# Designing a minibinder against a bacterial nucleotidyltransferase

The target is a bacterial nucleotidyltransferase: MNRLRKMDSGYSCYVYCKNELAVVLGEQGQKLDRTLSSLVSAKILTRAARGVYVFAYSSHIGEGTLHQVARRLRPGELVWESLESALSRWNMISQIPVDRVTFMTTGREGETRTPYGVIEFTHCKLQWSRILPNLIARDGGLTPLASKQWAYRDLKATGRNLDLMDMDELEDDDDWN

The starting minibinder is: MDRLVEEILRWAKAIFGVFNPKYREIAERVIRRAVEETGKEEDELTPEERLRVRTDVLEEARKLA

Folding the sequences together gives this model.
């Protein structure tokens, strides 16, 4: 409890994979496994997904929590918000589930349900050098956001539902605030 | 205007979710290389050159993540 609270209040670190918790708690192997099981049972940690844990008392739990979980699910890969959820942020689409975020990743596709919402991964085969120029870095624990034009490009490339788009908004030259 | 190294470190945090002292070392080395190769000062790099440096740093930092 004390180490997890210090990480949260001092560094805003509250979402972890198992290996990160090994460092934070100073434990490894079977001892770490028992400690994690105990902390989950005591509701001090929430198991958000396989191998991904959230400090349940964090004051930082919010919109960025699902994004931080998503990042831990694809280690070493690029993860960015795109497709329907990004287009909704750009006002290109008016209907999207509140609890679902659509991510693109250079890693494996898939869907993961968590207590914080649903993570949807779609695979992008492009190199990082093609992707990165089209992303916007964000604070608050959020993944990079695809630009309006790149979110549309991602949607088209994956054959997803274009009928929801407002094509007039695509031509506006909006900056991310 | 933020220094290029600080911009790159914000991107590394956004992508990798953690801070690692080696990210700054990588960024400073790649920036120095770009300065030497172009003959420009850091603040004279074009937006395209800055993007290339950032991309190179992030791809190298990926190996540590």
């Amino acid at each position: 409890m004390n180490r997890l609270r210090k990480m949260d209040s001092g560094y805003s670190c509250y979402v972890y994979c198992k290996n990160e918790l090994a460092v934070v708690l100073g434990e490894q192997g079977q001892k770490l496994d028992r400690t994690l099981s105990s902390l989950v049972s005591a509701k001090i940690l929430t198991r958000a997904a396989r191998g991904v844990y959230v400090f349940a008392y964090s004051s930082h739990i919010g919109e960025g929590t699902l994004h931080q979980v998503a990042r831990r699910l694809r280690p070493g890969e690029l993860v960015w918000e795109s497709l329907e959820s990004a287009l909704s942020r750009w006002n290109m689409i008016s209907q999207i589930p509140v609890d679902r975020v659509t991510f693109m990743t250079t890693g494996r596709e898939g869907e993961t349900r968590t207590p914080y919402g649903v993570i949807e991964f779609t695979h992008c085969k492009l190199q990082w050098s093609r992707i990165l120029p089209n992303l916007i870095a964000r604070d608050g624990g959020l993944t990079p956001l695809a630009s309006k034009q790149w979110a549309y490009r991602d949607l088209k490339a994956t054959g997803r539902n274009l009928d929801l788009m407002d094509m007039d908004e695509l031509e506006d030259d909006d900056d991310w605030n | 205007m933020d220094r290029l190294v600080e911009e790159i470190l914000r991107w590394a945090k956004a992508i990798f979710g953690v801070f690692n002292p080696k990210y700054r070392e990588i960024a400073e080395r790649v920036i120095r290389r770009a300065v030497e190769e172009t003959g420009k000062e850091e603040d004279e790099l074009t937006p395209e050159e800055r993007l290339r440096v950032r991309t190179d740093v992030l791809e190298e930092a990926r190996k540590l993540a």

Every structure here is computed, and every effect on binding is a prediction about that interface rather than a measurement.

## 1. L58W

What does L58W do to affinity for the target? It lowers predicted affinity sharply. In the starting design, our parent sequence, L58 on the binder's third helix rests against the target's L132. With tryptophan there, the binder cannot be placed reliably on the target, perhaps because the bulky ring spoils a close fit between leucines. We keep the leucine.

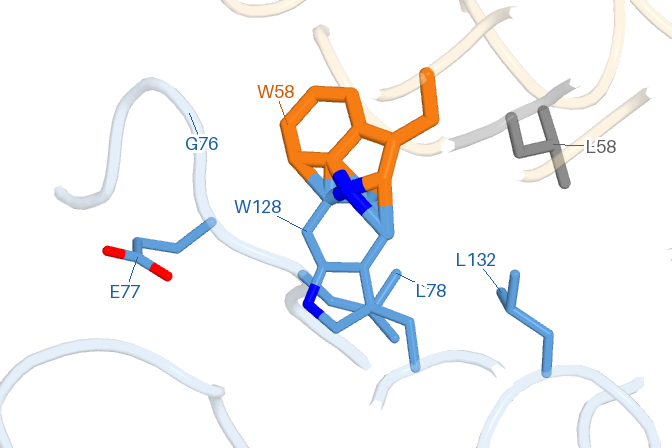
L58W, with the old side chain in gray, the new one in orange, and target residues including L78, W128 and L132 in blue. Here and below, any dashes link polar atoms that lie close in one sampled model; the text counts only contacts that most of the models share.

## 2. W11F

If the parent sequence acquires W11F, which way does binding move? Upward, and by a large predicted margin. On the binder's first helix, W11 lies against target residues L135, I136, A137 and P144. Phenylalanine gives up I136, keeps the others and reaches L132.

Elsewhere, binder R10 gains a salt bridge to target D139, binder I15 meets target P144, and binder R54 hydrogen bonds to the backbone of target L132, while binder L51, E59 and R62 give up contacts. The smaller aromatic ring may let the whole binder settle more comfortably. W11F joins the parent sequence.

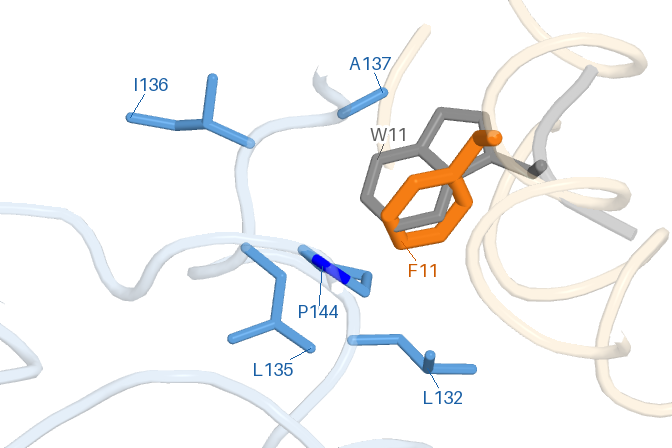
W11F beside target residues L132, L135, I136, A137 and P144.

## 3. R10Y

Would we regret ordering R10Y? No, it is predicted to improve binding. This first-helix arginine forms a salt bridge with the target's D139. Tyrosine instead lies along target A137, R138 and D139, and hydrogen bonds to both the backbone and the side chain of D139. A flat ring with a polar tip plausibly suits this loop by covering it while still offering a bonding partner.

Nearby, binder A14 and I15 gain contacts, while F11 and F16 lose some. We carry R10Y forward alongside W11F.

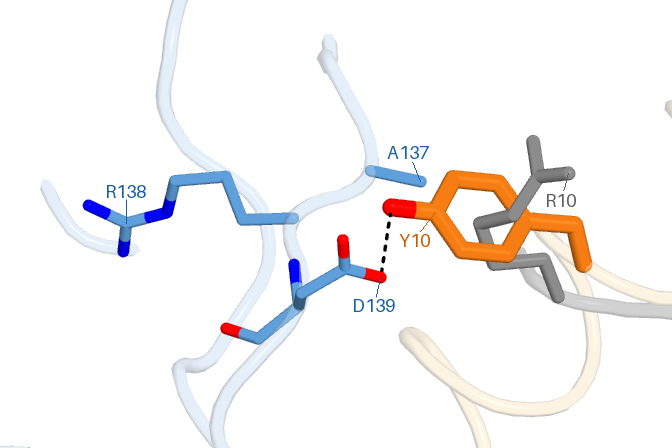
R10Y with target residues A137, R138 and D139.

## 4. F16W

Is the F16W design better, worse or the same as the parent sequence? Its computed binding is much worse. The binder's F16, on the first helix, sits against W128 on a target helix. Tryptophan is aromatic too, yet it yields no convincing complex, which suggests that the larger ring is hard to accommodate. F16 stays.

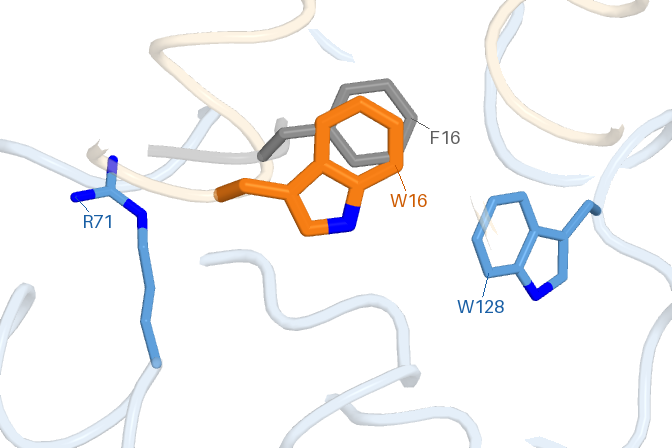
F16W near target residues R71 and W128.

## 5. A14S

True or false: A14S costs the binder some of its binding? False; predicted binding is about the same. A14, on the binder's first helix, touches target A137 and hydrogen bonds through its backbone to target R71. Serine preserves this and adds a hydrogen bond to the backbone of target R138, while binder F11 regains target A137. The new bond may only repay the cost of taking a hydroxyl out of water. We retain alanine.

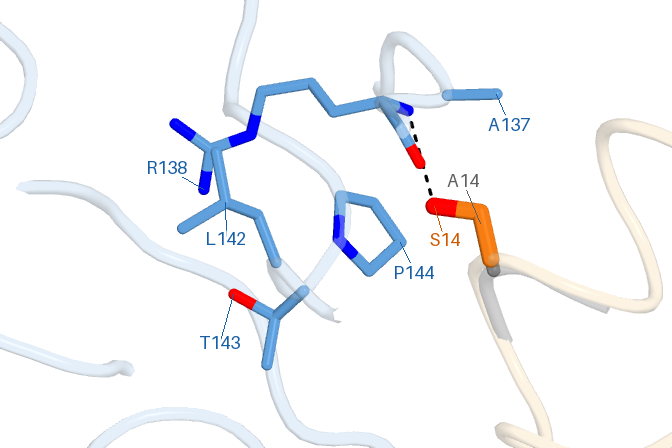
A14S among target residues including A137, R138 and P144.

## 6. L58R

What does L58R do to affinity? Modelled affinity falls steeply. The binder's leucine offers a nonpolar partner to the target's L132, whereas arginine leaves no dependable bound arrangement. A long, charged side chain is probably a poor match for that hydrophobic spot, and the swap is dropped.

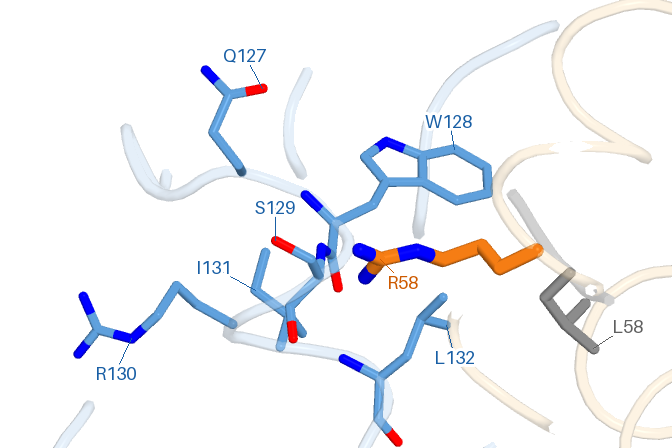
L58R laid onto the parent sequence's pose, with target residues Q127 through L132.

## 7. R62Y

Suppose the parent sequence takes on R62Y: where does binding go? Far downward, the prediction says. R62, on the binder's third helix, leans on the target's W128, and with tyrosine the binder's placement becomes uncertain. Arginine can lay its flat, positively charged end against an aromatic ring, an interaction that a stiffer, neutral tyrosine may not replace. R62 remains.

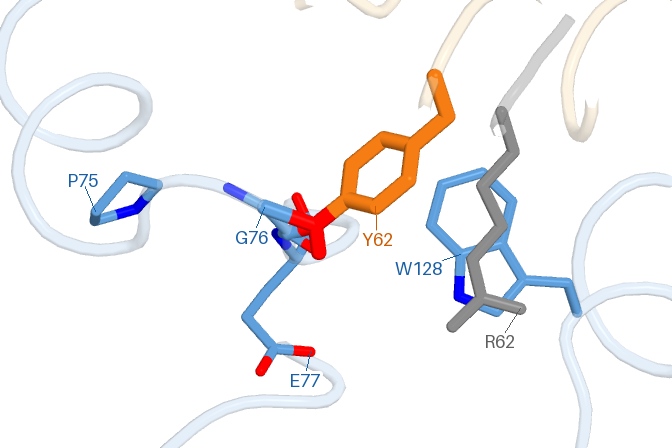
R62Y with target residues P75, G76, E77 and W128.

## 8. F11S

Is F11S an order we would regret? Probably, since binding is expected to get much worse. The binder's F11 nestles against target L132 and L135, and the serine design has no trustworthy fit to the target. A small polar group presumably cannot cover those leucines as a ring does, so we keep phenylalanine.

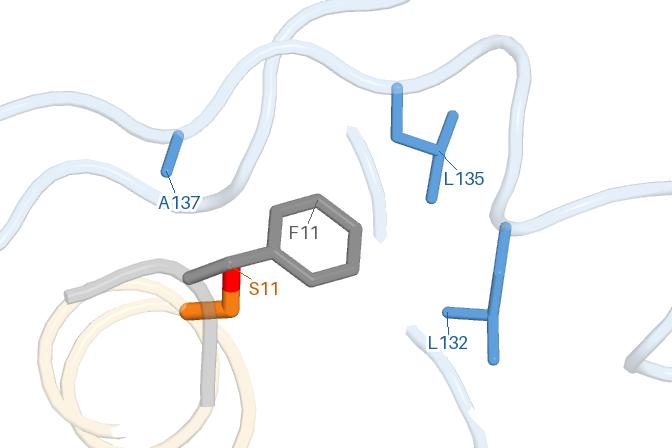
F11S beside target residues L132, L135 and A137.

## 9. T55A

Does T55A make binding better, worse or the same? It is predicted to be far worse. On the binder's third helix, T55 contacts target S129 and L132. Alanine removes threonine's hydroxyl and methyl groups, and no reliable complex emerges. That small branched side chain seems to supply important packing, though this swap cannot tell us which group matters. Threonine stays.

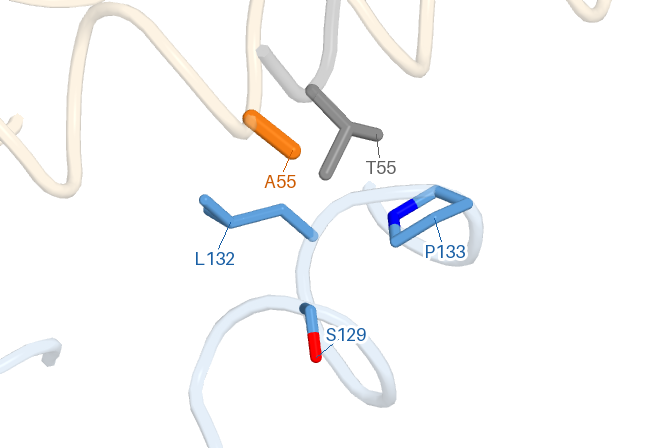
T55A with target residues S129, L132 and P133.

## 10. F16Y

True or false: F16Y weakens binding? True, and the computed loss is large. Tyrosine adds only a hydroxyl to the binder ring that meets target W128, yet the design finds no convincing position on the target. The hydroxyl may be crowded or lack a partner, but the contacts do not explain so large an effect. We discard the swap.

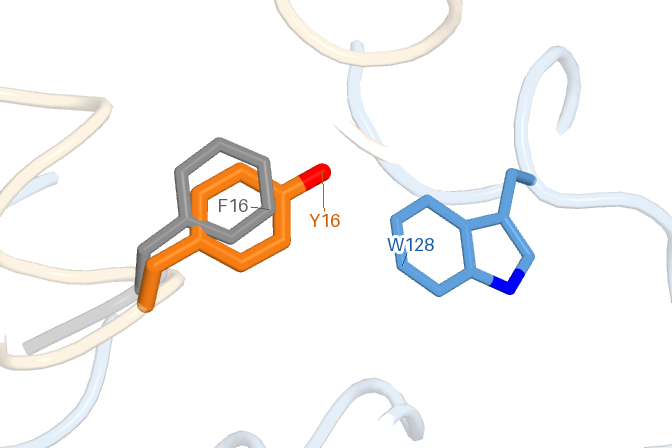
F16Y next to the target's W128.

## 11. R62K

Can you tell me what R62K does to affinity? It greatly lowers the predicted affinity. Lysine keeps the positive charge of the binder's R62, but where arginine rests on target W128, lysine gives no well-defined complex. With tyrosine also faring badly, neither charge nor flatness alone appears sufficient. Arginine offers both, and it stays.

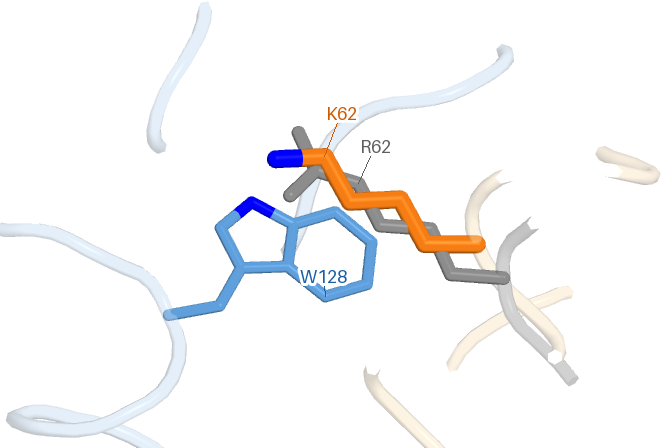
R62K beside the target's W128.

## 12. L58A

Imagine L58A in the parent sequence: which way does binding shift? A long way down, by prediction. Alanine probably cannot reach target L132 as the binder's leucine does, and the design cannot be docked with any certainty. Larger, charged and smaller replacements all fare poorly, suggesting a need for a hydrophobic side chain of about leucine's size. We keep L58.

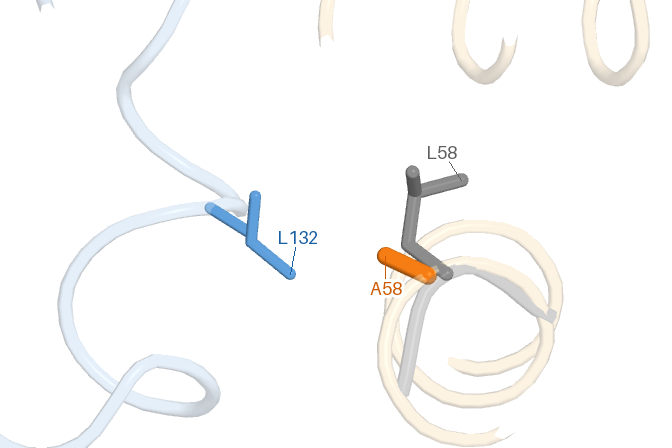
L58A overlaid on the parent sequence's pose, with the target's L132.

## 13. F16R

Would we be sorry to have ordered F16R? Most likely; modelled binding is far worse. The binder's phenylalanine lies against target W128, while arginine produces no credible bound structure. Although arginine can pair with tryptophan, as it does from binder position 62, this position seems to need a nonpolar ring of a particular size. The parent sequence is unchanged.

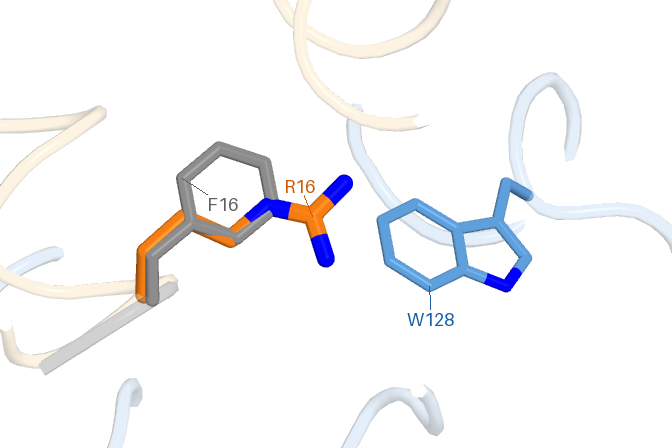
F16R superimposed on the parent sequence's pose, with the target's W128.

## 14. F11R

How does F11R compare with the parent sequence: better, worse or the same? Much worse in predicted binding. F11 gives the binder a hydrophobic contact with target L132 and L135, and with arginine the interface is no longer reliably defined. As with serine, the likely trouble is a polar group facing nonpolar leucines. F11 is retained.

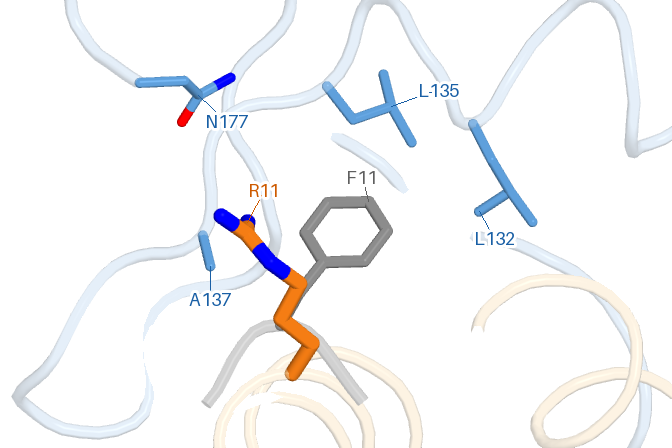
F11R with target residues L132, L135, A137 and N177.

## 15. G17P

True or false: G17P sacrifices some binding? False; computed binding holds roughly level. G17 sits in a binder loop and just grazes target R71, and proline only brushes target E20, R71 and R72.

Elsewhere, binder F11 trades target L132 for I136 and A137, the backbone of binder K13 bonds to target R71, and binder A14 and I15 lose some packing. These shifts may cancel out. With no clear gain, we keep glycine.

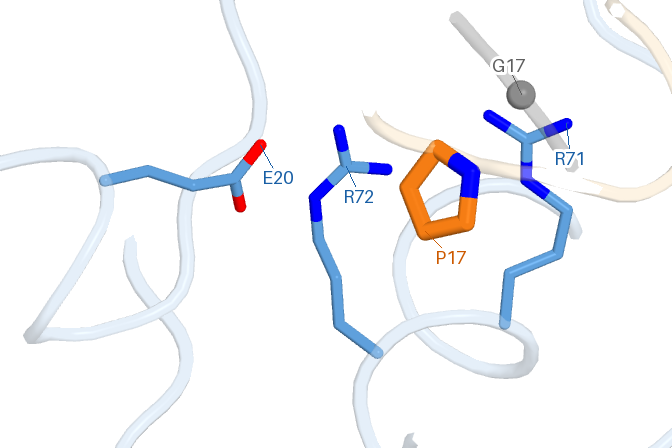
G17P near target residues E20, R71 and R72.

## 16. Y10I

What happens to affinity with Y10I? It is predicted to drop substantially. The binder's Y10 covers target A137 through D139 and hydrogen bonds to D139, whereas isoleucine leaves the binding arrangement in doubt. Both arginine and tyrosine can make polar contacts with that aspartate, so a shorter, purely hydrophobic side chain probably misses what the loop needs. Tyrosine stays.

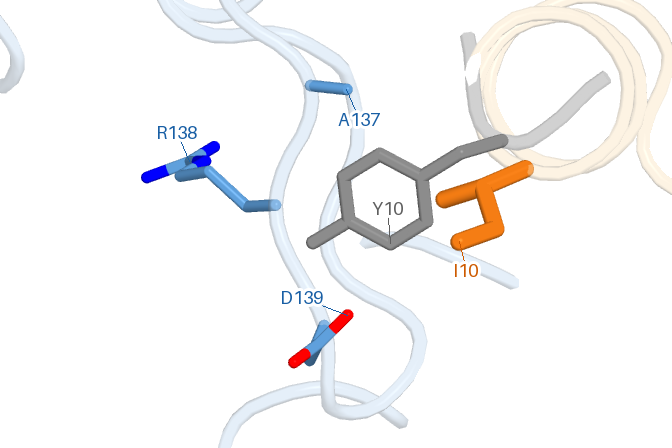
Y10I beside target residues A137, R138 and D139.

## 17. I15V

If we put I15V into the parent sequence, which direction does binding take? Upward, according to the prediction. On the binder's first helix, I15 touches target L78, L132 and P144. Valine, one carbon smaller, keeps only L78 among these but gains a hydrogen bond from its backbone to target R71, and binder F11 regains target A137. The trimmed side chain may let the helix sit more favorably. We adopt I15V.

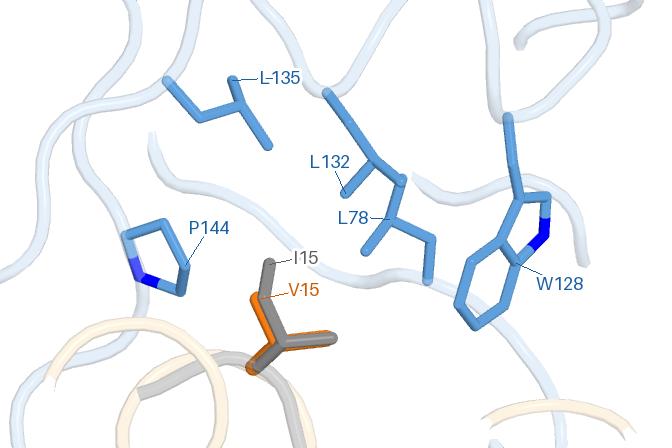
I15V among target residues L78, W128, L132, L135 and P144.

## What does this target want from a binder?

The best design carries R10Y/W11F/I15V and is predicted to bind far better than the starting one.

Its sequence is: MDRLVEEILYFAKAVFGVFNPKYREIAERVIRRAVEETGKEEDELTPEERLRVRTDVLEEARKLA

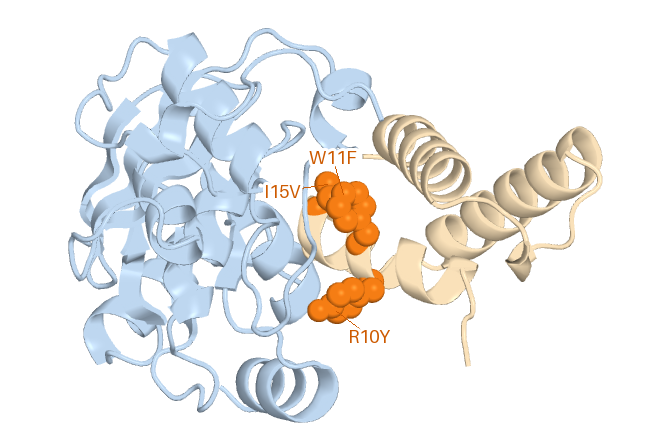
The whole final complex, with the target in pale blue, the binder in pale orange and the side chains of R10Y/W11F/I15V as orange spheres.

On the binder's first helix, the predictions favor tyrosine at 10 to cover the target's A137 to D139 loop and hydrogen bond with D139. They favor phenylalanine at 11 against target L132, L135 and A137, and again at 16 against target W128. Between these, compact side chains do well: alanine or serine at 14 and valine at 15, with their backbones bonded to target R71.

On the binder's third helix, they favor threonine at 55 and leucine at 58 around target L132, and arginine at 62 against target W128. Binder R54 and E59 add hydrogen bonds to the target's backbone, though no swap tests them.

The predictions argue against tryptophan at binder positions 11, 16 and 58, polar or charged replacements at those same sites, alanine at 55 or 58, and isoleucine at 10. Even the conservative-looking F16Y and R62K are best avoided. Where the binder only skims the target, as at 17, there appears to be some freedom, but around the target's W128 and L132 the predictions favor a close match in both size and chemistry.